# Fitting a nanobody to a cyclophilin-like fold protein

A loop tryptophan is the landmark of this site on a cyclophilin-like fold protein from Yaniella sp., where aromatic rings sit among charged side chains. The binder is a 121-residue nanobody. Every structure and binding effect described here is predicted, and none is measured.

Target sequence, possibly one domain of the protein: MTVSIVHFTTDTTRVEVTMSENNAATQDFLSKLPMTVTFEDFHGKEKIAFPDERIDATGAPGMAAEIGDFFCYAPWGNFGFFYEPLAFSDDNIRMGRTDNIEGVQALDGQRVRISRAD

Starting nanobody: QVQLVESGGGLVQAGGSLRLSCAASGFTLDDALVRWYRQAPGKEREWVAAIFVLFGYTYYADSVKGRFTISRDNAKNTVYLQMNSLKPEDTAVYYCNVLVLGDDNKIYAYWGQGTQVTVSA

Predicted starting complex, target first:
Amino acid sequence: MTVSIVHFTTDTTRVEVTMSENNAATQDFLSKLPMTVTFEDFHGKEKIAFPDERIDATGAPGMAAEIGDFFCYAPWGNFGFFYEPLAFSDDNIRMGRTDNIEGVQALDGQRVRISRAD
Amino acid sequence: QVQLVESGGGLVQAGGSLRLSCAASGFTLDDALVRWYRQAPGKEREWVAAIFVLFGYTYYADSVKGRFTISRDNAKNTVYLQMNSLKPEDTAVYYCNVLVLGDDNKIYAYWGQGTQVTVSA
């Protein structure tokens, strides 16, 4: 399976995310690109966005989160990045990851264009 | 007709308490994400607290943790922000923001008009 690269782009920042997970949430997220969303910081531990149309994560496995994980929150179909590790939860679905934490932090409050690199 | 109305603001002495209300009509808060933001003059709007109403999970900004409590009354279709031990730094217009997942798989956002909170020294 080919791994997709997704760009999160603002006027000042481009973050590359490797869409390493082959699950229903990842497939649905990719099928809805390109999109534009606003990211916001959530209690200092996550960077989250709410798309116009929710991501369908039906059947995707939960995870124990790691720093830099790009995830879907299954109950709401929104998505984001973790800044801290979290214990396993069936509600958090890994879709990919990035090592560019500084770039993720710079997304705050901006309109972000999300598109496939390929 | 969809409406989201904040109330409960006012003038209070430092150390005092206020309870803000965010009441919805025309849609239910039963499974909404309800958030409180505030904006002081000349400053950017900042997040204060959140509740995922269906599950009752609550989250707070560090600056208000231990002093503010967000809660729900589903029978009144209302979310509250109880603000205790108020400081002059809490002075701001407080806004309620509500996200609802529609039957069409879209996420809808609503904002209230804001309610002023003023804390005098």
């Amino acid at each position: 399976m080919t791994v997709s690269i997704v760009h999160f782009t603002t006027d000042t920042t481009r973050v590359e995310v490797t869409m390493s997970e082959n699950n229903a949430a990842t497939q649905d997220f990719l099928s809805k690109l390109p999109m534009t969303v606003t990211f916001e910081d959530f209690h200092g531990k996550e960077k989250i966005a709410f798309p116009d149309e929710r991501i369908d994560a039906t059947g995707a496995p939960g995870m124990a989160a790691e720093i830099g994980d790009f995830f879907c929150y299954a109950p709401w179909g929104n998505f984001g990045f973790f800044y801290e590790p979290l214990a396993f939860s069936d509600d958090n679905i890994r879709m990919g990851r990035t090592d560019n934490i500084e770039g993720v932090q710079a997304l705050d409050g901006q309109r972000v264009r999300i598109s496939r690199a390929d | 007709q969809v409406q989201l109305v904040e109330s409960g603001g006012g003038l209070v002495q430092a150390g005092g308490s206020l309870r803000l209300s965010c009441a919805a009509s025309g849609f239910t808060l039963d499974d909404a994400l309800v958030r409180w933001y505030r904006q002081a003059p000349g400053k950017e709007r900042e997040w204060v607290a959140a509740i995922f109403v269906l599950f009752g999970y609550t989250y707070y900004a560090d600056s208000v943790k231990g002093r503010f409590t967000i809660s729900r009354d589903n029978a009144k279709n209302t979310v509250y922000l109880q603000m205790n031990s108020l400081k002059p730094e809490d002075t701001a217009v407080y806004y309620c923001n509500v996200l609802v997942l529609g039957d069409d798989n879209k996420i809808y956002a609503y904002w209230g008009q804001g309610t002023q909170v003023t804390v005098s020294a």

Numbering is sequential along each chain, without an antibody scheme. The target presents Glu40, Phe42 and Tyr73 on strands, and His43, Phe50 through Arg54, Pro75 and Trp76 on loops. Each variant is built from and compared with the reference, the best design so far. All changes are in the binder.

## L99V and L101F

What happens when CDR3 takes L99V and L101F together? The variant comes out behind in the prediction. Leu99 originally rests against the target's Phe50 and Trp76, and Leu101 against its Arg54. The variant has no reliable placement, and neither change can be singled out.

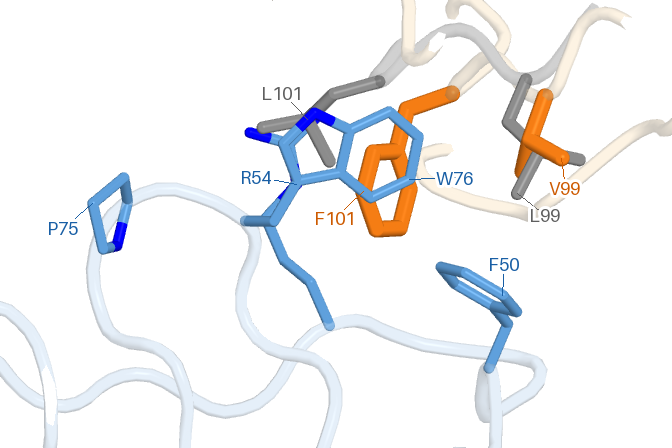
L99V and L101F near target Phe50, Arg54, Pro75 and Trp76, with old side chains gray, new ones orange and target residues blue. Dashes in these pictures mark polar contacts in a single prediction; the discussion ignores those that don't recur across predictions.

## L99F

How does L99F fare on its own? The modelled interaction gets weaker, and the binding mode becomes uncertain. A ring could in principle stack with the target's Phe50 and Trp76, but leucine's flexible, branched shape may fit them better.

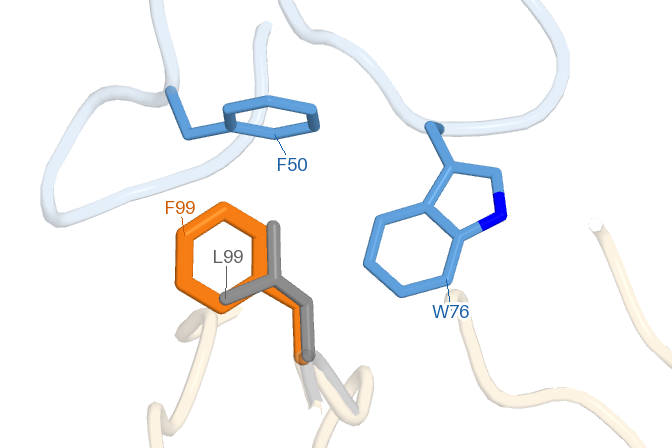
L99F beside target Phe50 and Trp76.

## L33Y and L101E

What follows from L33Y in CDR1 with L101E in CDR3? The pair falls behind in the prediction. Leu33 contacts the target's Phe50 and Trp76 in the reference. Tyrosine brings a hydroxyl to this greasy patch, while glutamate might pair with target Arg54, but no dependable structure emerges to test either idea.

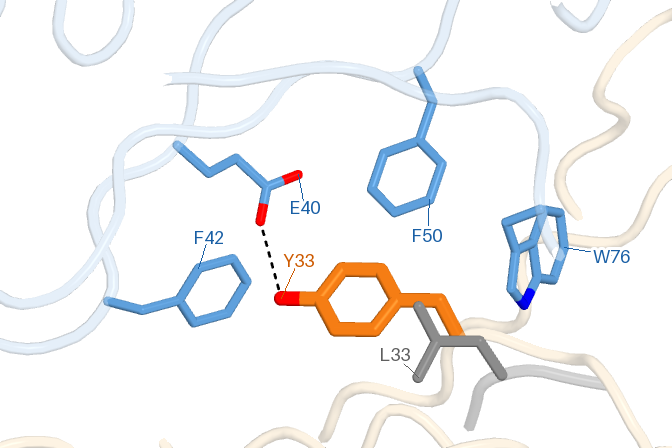
L33Y among target Glu40, Phe42, Phe50 and Trp76.

## F55M and N105Y

How does the binder respond to F55M in CDR2 and N105Y in CDR3? Predicted binding weakens. Phe55 only grazes the target's Tyr73 and Pro75, whereas Asn105 lies against its Arg54 and hydrogen-bonds to it, including backbone to backbone. Bulk at 105 might disturb that pairing, though the variant's position is unresolved.

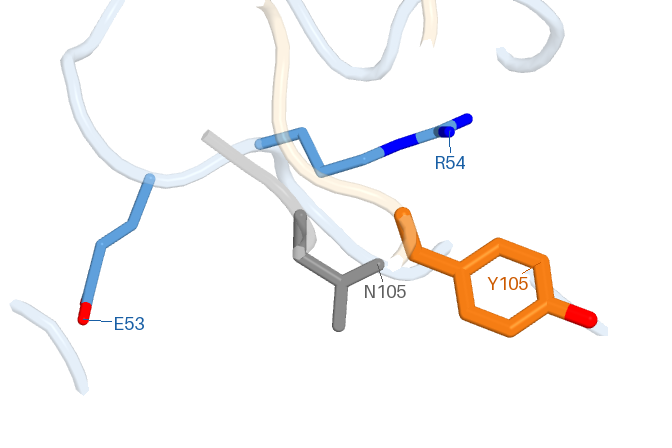
N105Y near target Glu53 and Arg54.

## L33F

What does L33F do in CDR1? It comes out ahead in the prediction and becomes the reference. Phe33 keeps leucine's contacts with the target's Phe50 and Trp76 and also reaches Phe42, probably filling this aromatic patch more fully.

The binder's Trp47 gains contact with target Phe42 as its Phe52 loses it. Binder Asn105 gives up a hydrogen bond to target Arg54 but keeps the backbone pairing.

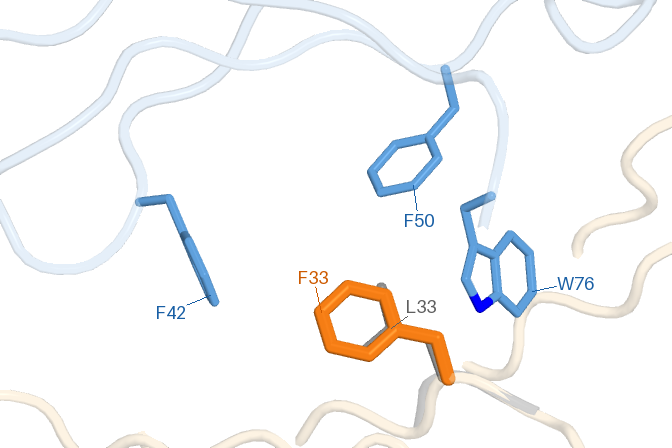
L33F with target Phe42, Phe50 and Trp76.

## Y59Q

Where does Y59Q in CDR2 leave the design? The modelled interaction gets weaker. Glutamine still meets the target's Phe42 and His43, as tyrosine does, but binder Trp47 loses touch with Phe42. A broad ring may support this cluster better than a narrow polar chain.

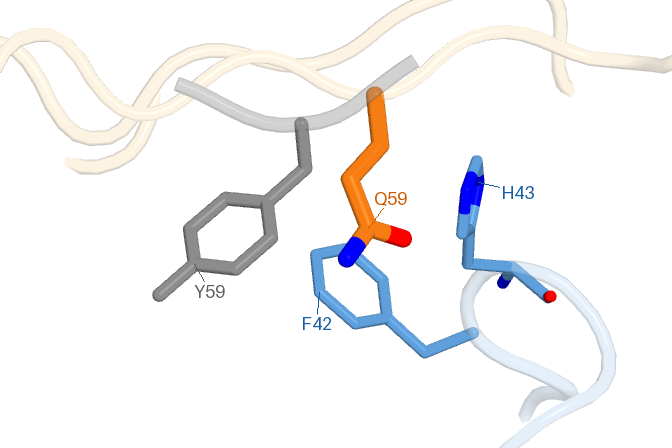
Y59Q beside target Phe42 and His43.

## F55L and N105H

What is the effect of F55L with N105H? The variant lands far behind in the prediction, without a trustworthy placement. In the reference, Phe55 brushes target Pro75 and Asn105 pairs with the backbone of target Arg54. A ring at 105 is again a suspect, but position 55 also changes both times.

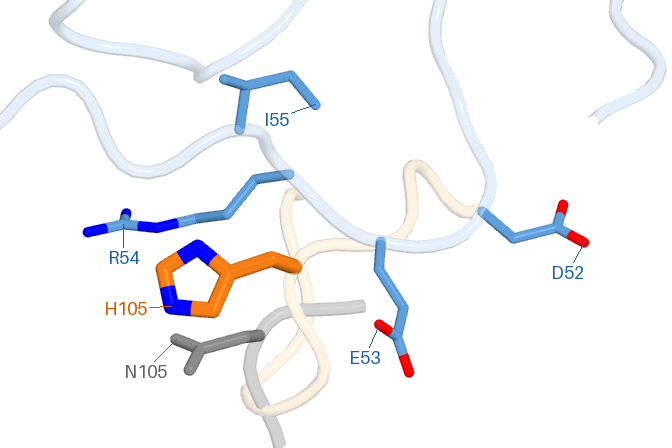
N105H laid onto the earlier design's pose, near target Asp52, Glu53, Arg54 and Ile55.

## F52R

How does CDR2 take F52R? The modelled interaction gets much weaker, and the complex is no longer well defined. Binder Phe52 nestles against the target's Tyr73 and Trp76. Arginine can stack on rings, but here it probably costs too much to bury its charge and lose the phenyl surface.

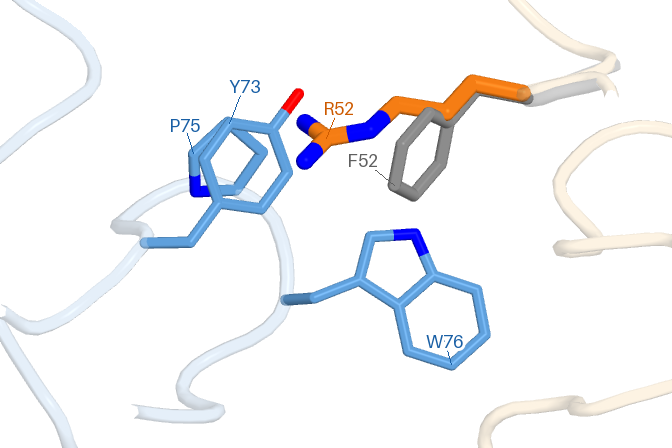
F52R superimposed on the earlier pose, by target Tyr73, Pro75 and Trp76.

## F33L and G102A

What comes of F33L together with G102A in CDR3? The prediction puts this variant far behind, with no settled binding mode. Restoring leucine removes the ring that reaches target Phe42. Gly102 has no lasting target contact, but the starting design docks with Leu33, so alanine may add a cost by restricting the loop.

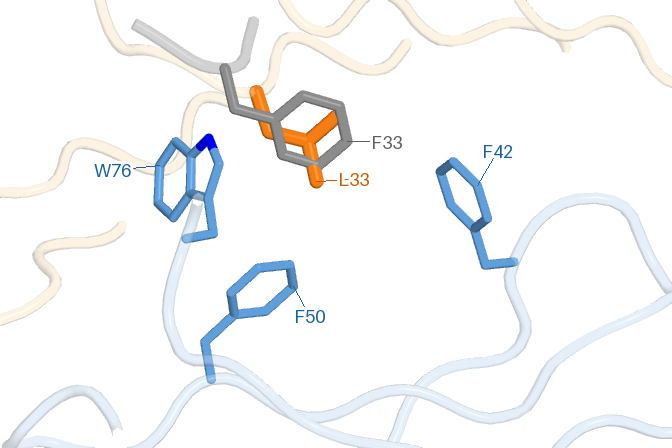
F33L near target Phe42, Phe50 and Trp76.

## R35L

What does R35L in CDR1 mean for the interface? Predicted binding becomes much weaker, and the variant cannot be placed reliably. Arg35 forms a salt bridge with target Glu40, which also hydrogen-bonds to framework Tyr37. Leucine likely leaves that carboxylate without a balancing charge.

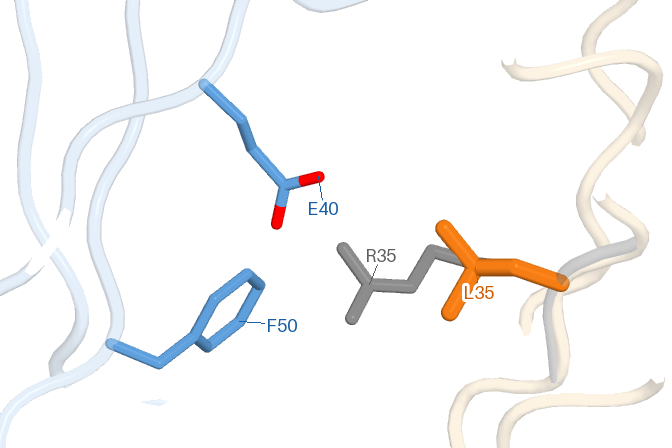
R35L overlaid on the earlier pose, with target Glu40 and Phe50.

## D31N and L54E

How do D31N in CDR1 and L54E in CDR2 perform? Together they come out ahead in the prediction, and both carry forward. Binder residue 31 skims target Trp76 before and after, and binder residue 54 makes no persistent contact in either form. The contacts do not explain the gain.

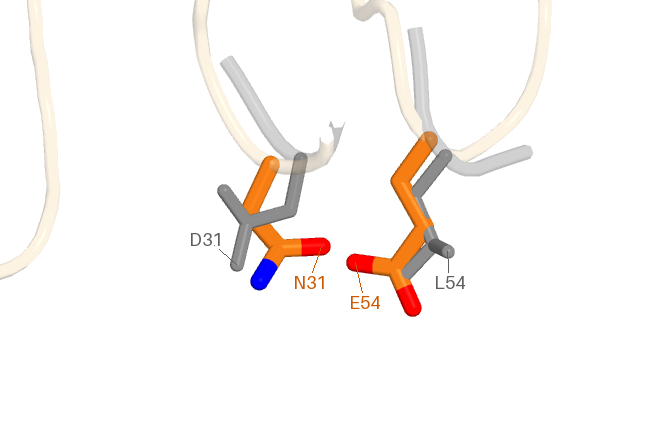
D31N and L54E, with no target residue close enough to be drawn.

## N31I and R35Y

What results from N31I and R35Y, both in CDR1? The modelled interaction gets far weaker, leaving the docking uncertain. Asn31 has only a glancing contact with target Trp76. The likelier cause is losing the salt bridge to target Glu40, since tyrosine, like leucine, lacks a positive charge.

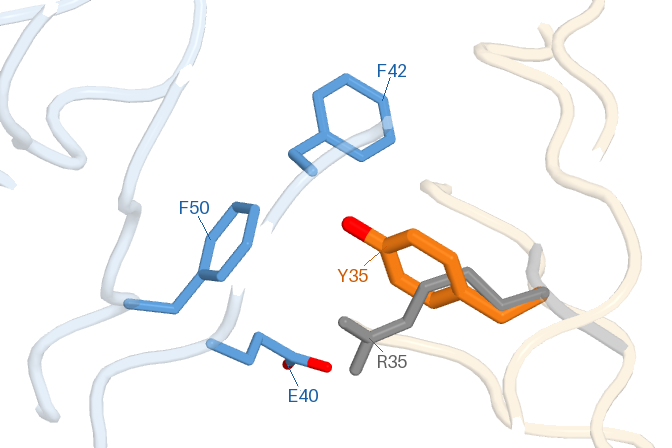
R35Y placed on the earlier pose, among target Glu40, Phe42 and Phe50.

## F52I

How does F52I compare with the reference? It comes out behind in the prediction. Phenylalanine presses against the target's Tyr73 and Trp76, while isoleucine merely grazes Tyr73. Alongside F52R, this suggests that the position needs a flat ring as well as hydrophobicity.

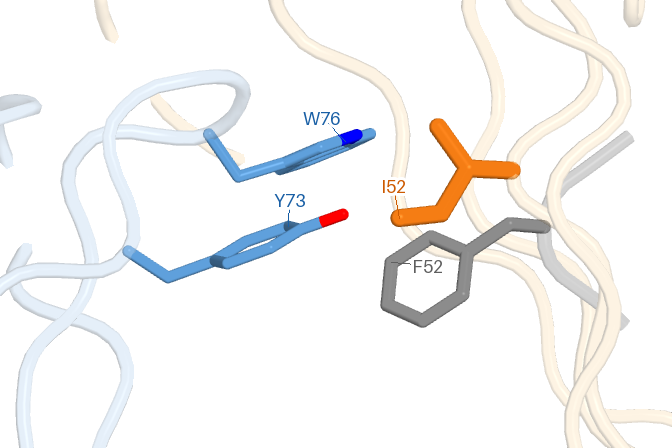
F52I beside target Tyr73 and Trp76.

## D104T and N105G

What happens with D104T and N105G in CDR3? The modelled interaction weakens. Thr104 lightly touches target Glu53, where aspartate has no regular partner. Gly105 keeps the backbone bond to target Arg54 but loses the packing against it, and binder Ile107 slips off target Phe50. The loop may be shifting.

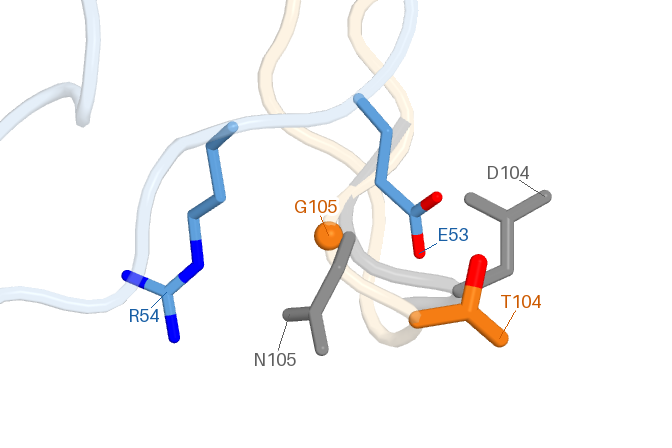
D104T and N105G near target Glu53 and Arg54.

## Y57N and N105G

How does N105G fare alongside Y57N in CDR2? The prediction is about level, and the reference stays. Asn57 loses tyrosine's faint contact with target Tyr73, and Gly105 again keeps only the backbone bond to target Arg54. The Asn105 side chain therefore seems dispensable, pointing to D104T in the previous variant, unless Y57N compensates here.

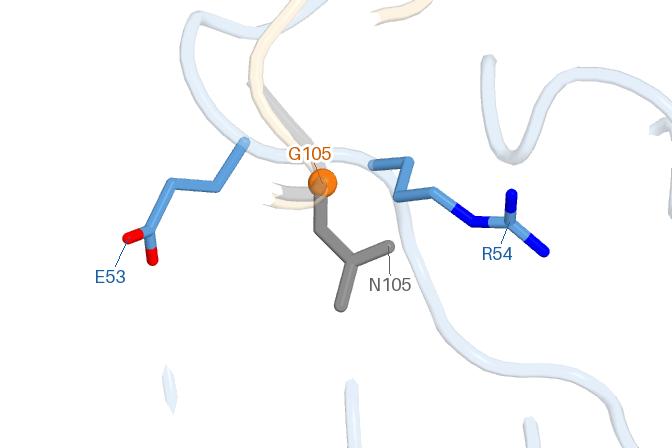
N105G with target Glu53 and Arg54.

## Y59N and L99Y

What do Y59N and L99Y do in combination? They leave the design behind in the prediction. Asn59 keeps contact with target His43 but loses Phe42. Tyr99 meets the target's Phe50 and Trp76 just as leucine does, so a ring can fit there. The shortened side chain at 59 is a plausible cause, though either change could contribute.

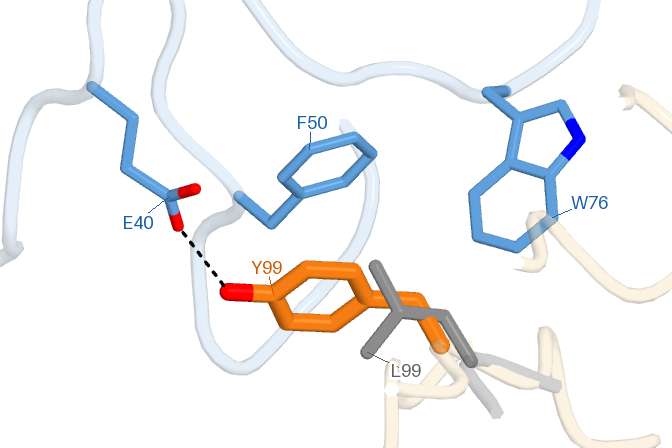
L99Y near target Glu40, Phe50 and Trp76.

## F55S and A109R

What is the outcome of F55S in CDR2 with A109R in CDR3? The modelled interaction gets stronger, and this variant becomes the reference. Ser55 gives up phenylalanine's contact with target Pro75. Arg109 reaches where alanine does not, hydrogen-bonding to the backbone of target Phe50, and binder Phe52 regains target Phe42. These new contacts may outweigh the loss, but neither change is tested alone.

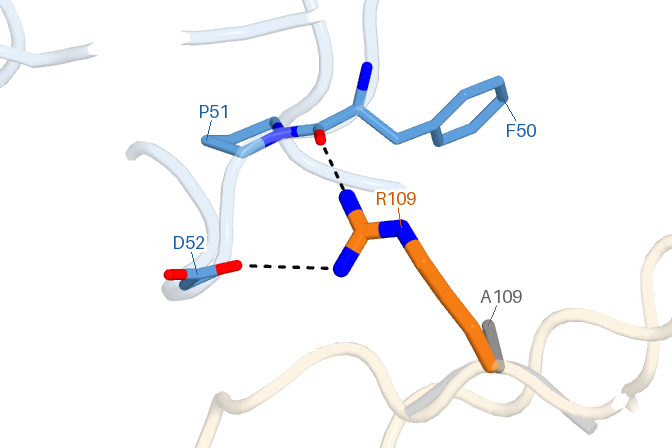
A109R beside target Phe50, Pro51 and Asp52.

## The resulting design

The best design carries D31N, L33F, L54E, F55S and A109R. It comes out far ahead of the start in the prediction, with moderate confidence in its modelled interface.

Final nanobody: QVQLVESGGGLVQAGGSLRLSCAASGFTLDNAFVRWYRQAPGKEREWVAAIFVESGYTYYADSVKGRFTISRDNAKNTVYLQMNSLKPEDTAVYYCNVLVLGDDNKIYRYWGQGTQVTVSA

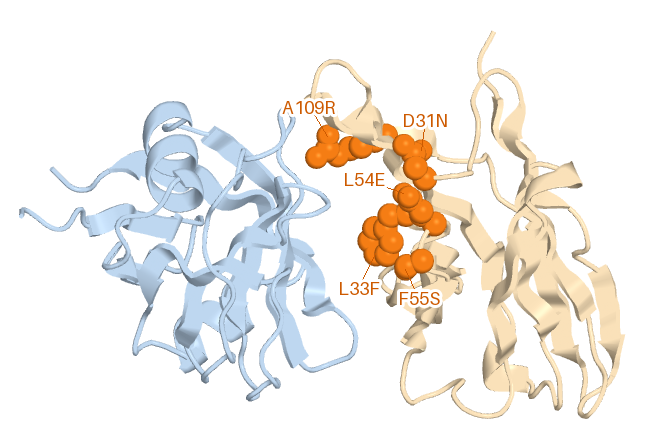
The whole final complex, with the target pale blue, the binder pale orange and side chains that differ from the start as orange spheres.

## What this target wants

The predictions favor a hydrophobic, largely aromatic surface against the target's Phe42, Phe50, Tyr73 and Trp76. On the binder, that means phenylalanine at 33 and 52, with Leu99 and Ile107 covering target Phe50 and Trp76. Binder Trp47 and Tyr59 extend the surface over target Phe42 and His43.

They also favor a positive partner for target Glu40, supplied by Arg35 with support from Tyr37. In CDR3, binder residues 105 and 107 pair with the backbone of target Arg54 and Asp52, while Leu101 lies against target Arg54 and Trp76. Arg109 adds a bond to the target's backbone, although its benefit, like those of Asn31, Glu54 and Ser55, is seen only in combination.

The predictions argue against removing the charge at binder position 35, replacing the rings at 52 or 59, or putting phenylalanine at 99. Rings at 105 also look unfavorable, on the less certain evidence of paired changes.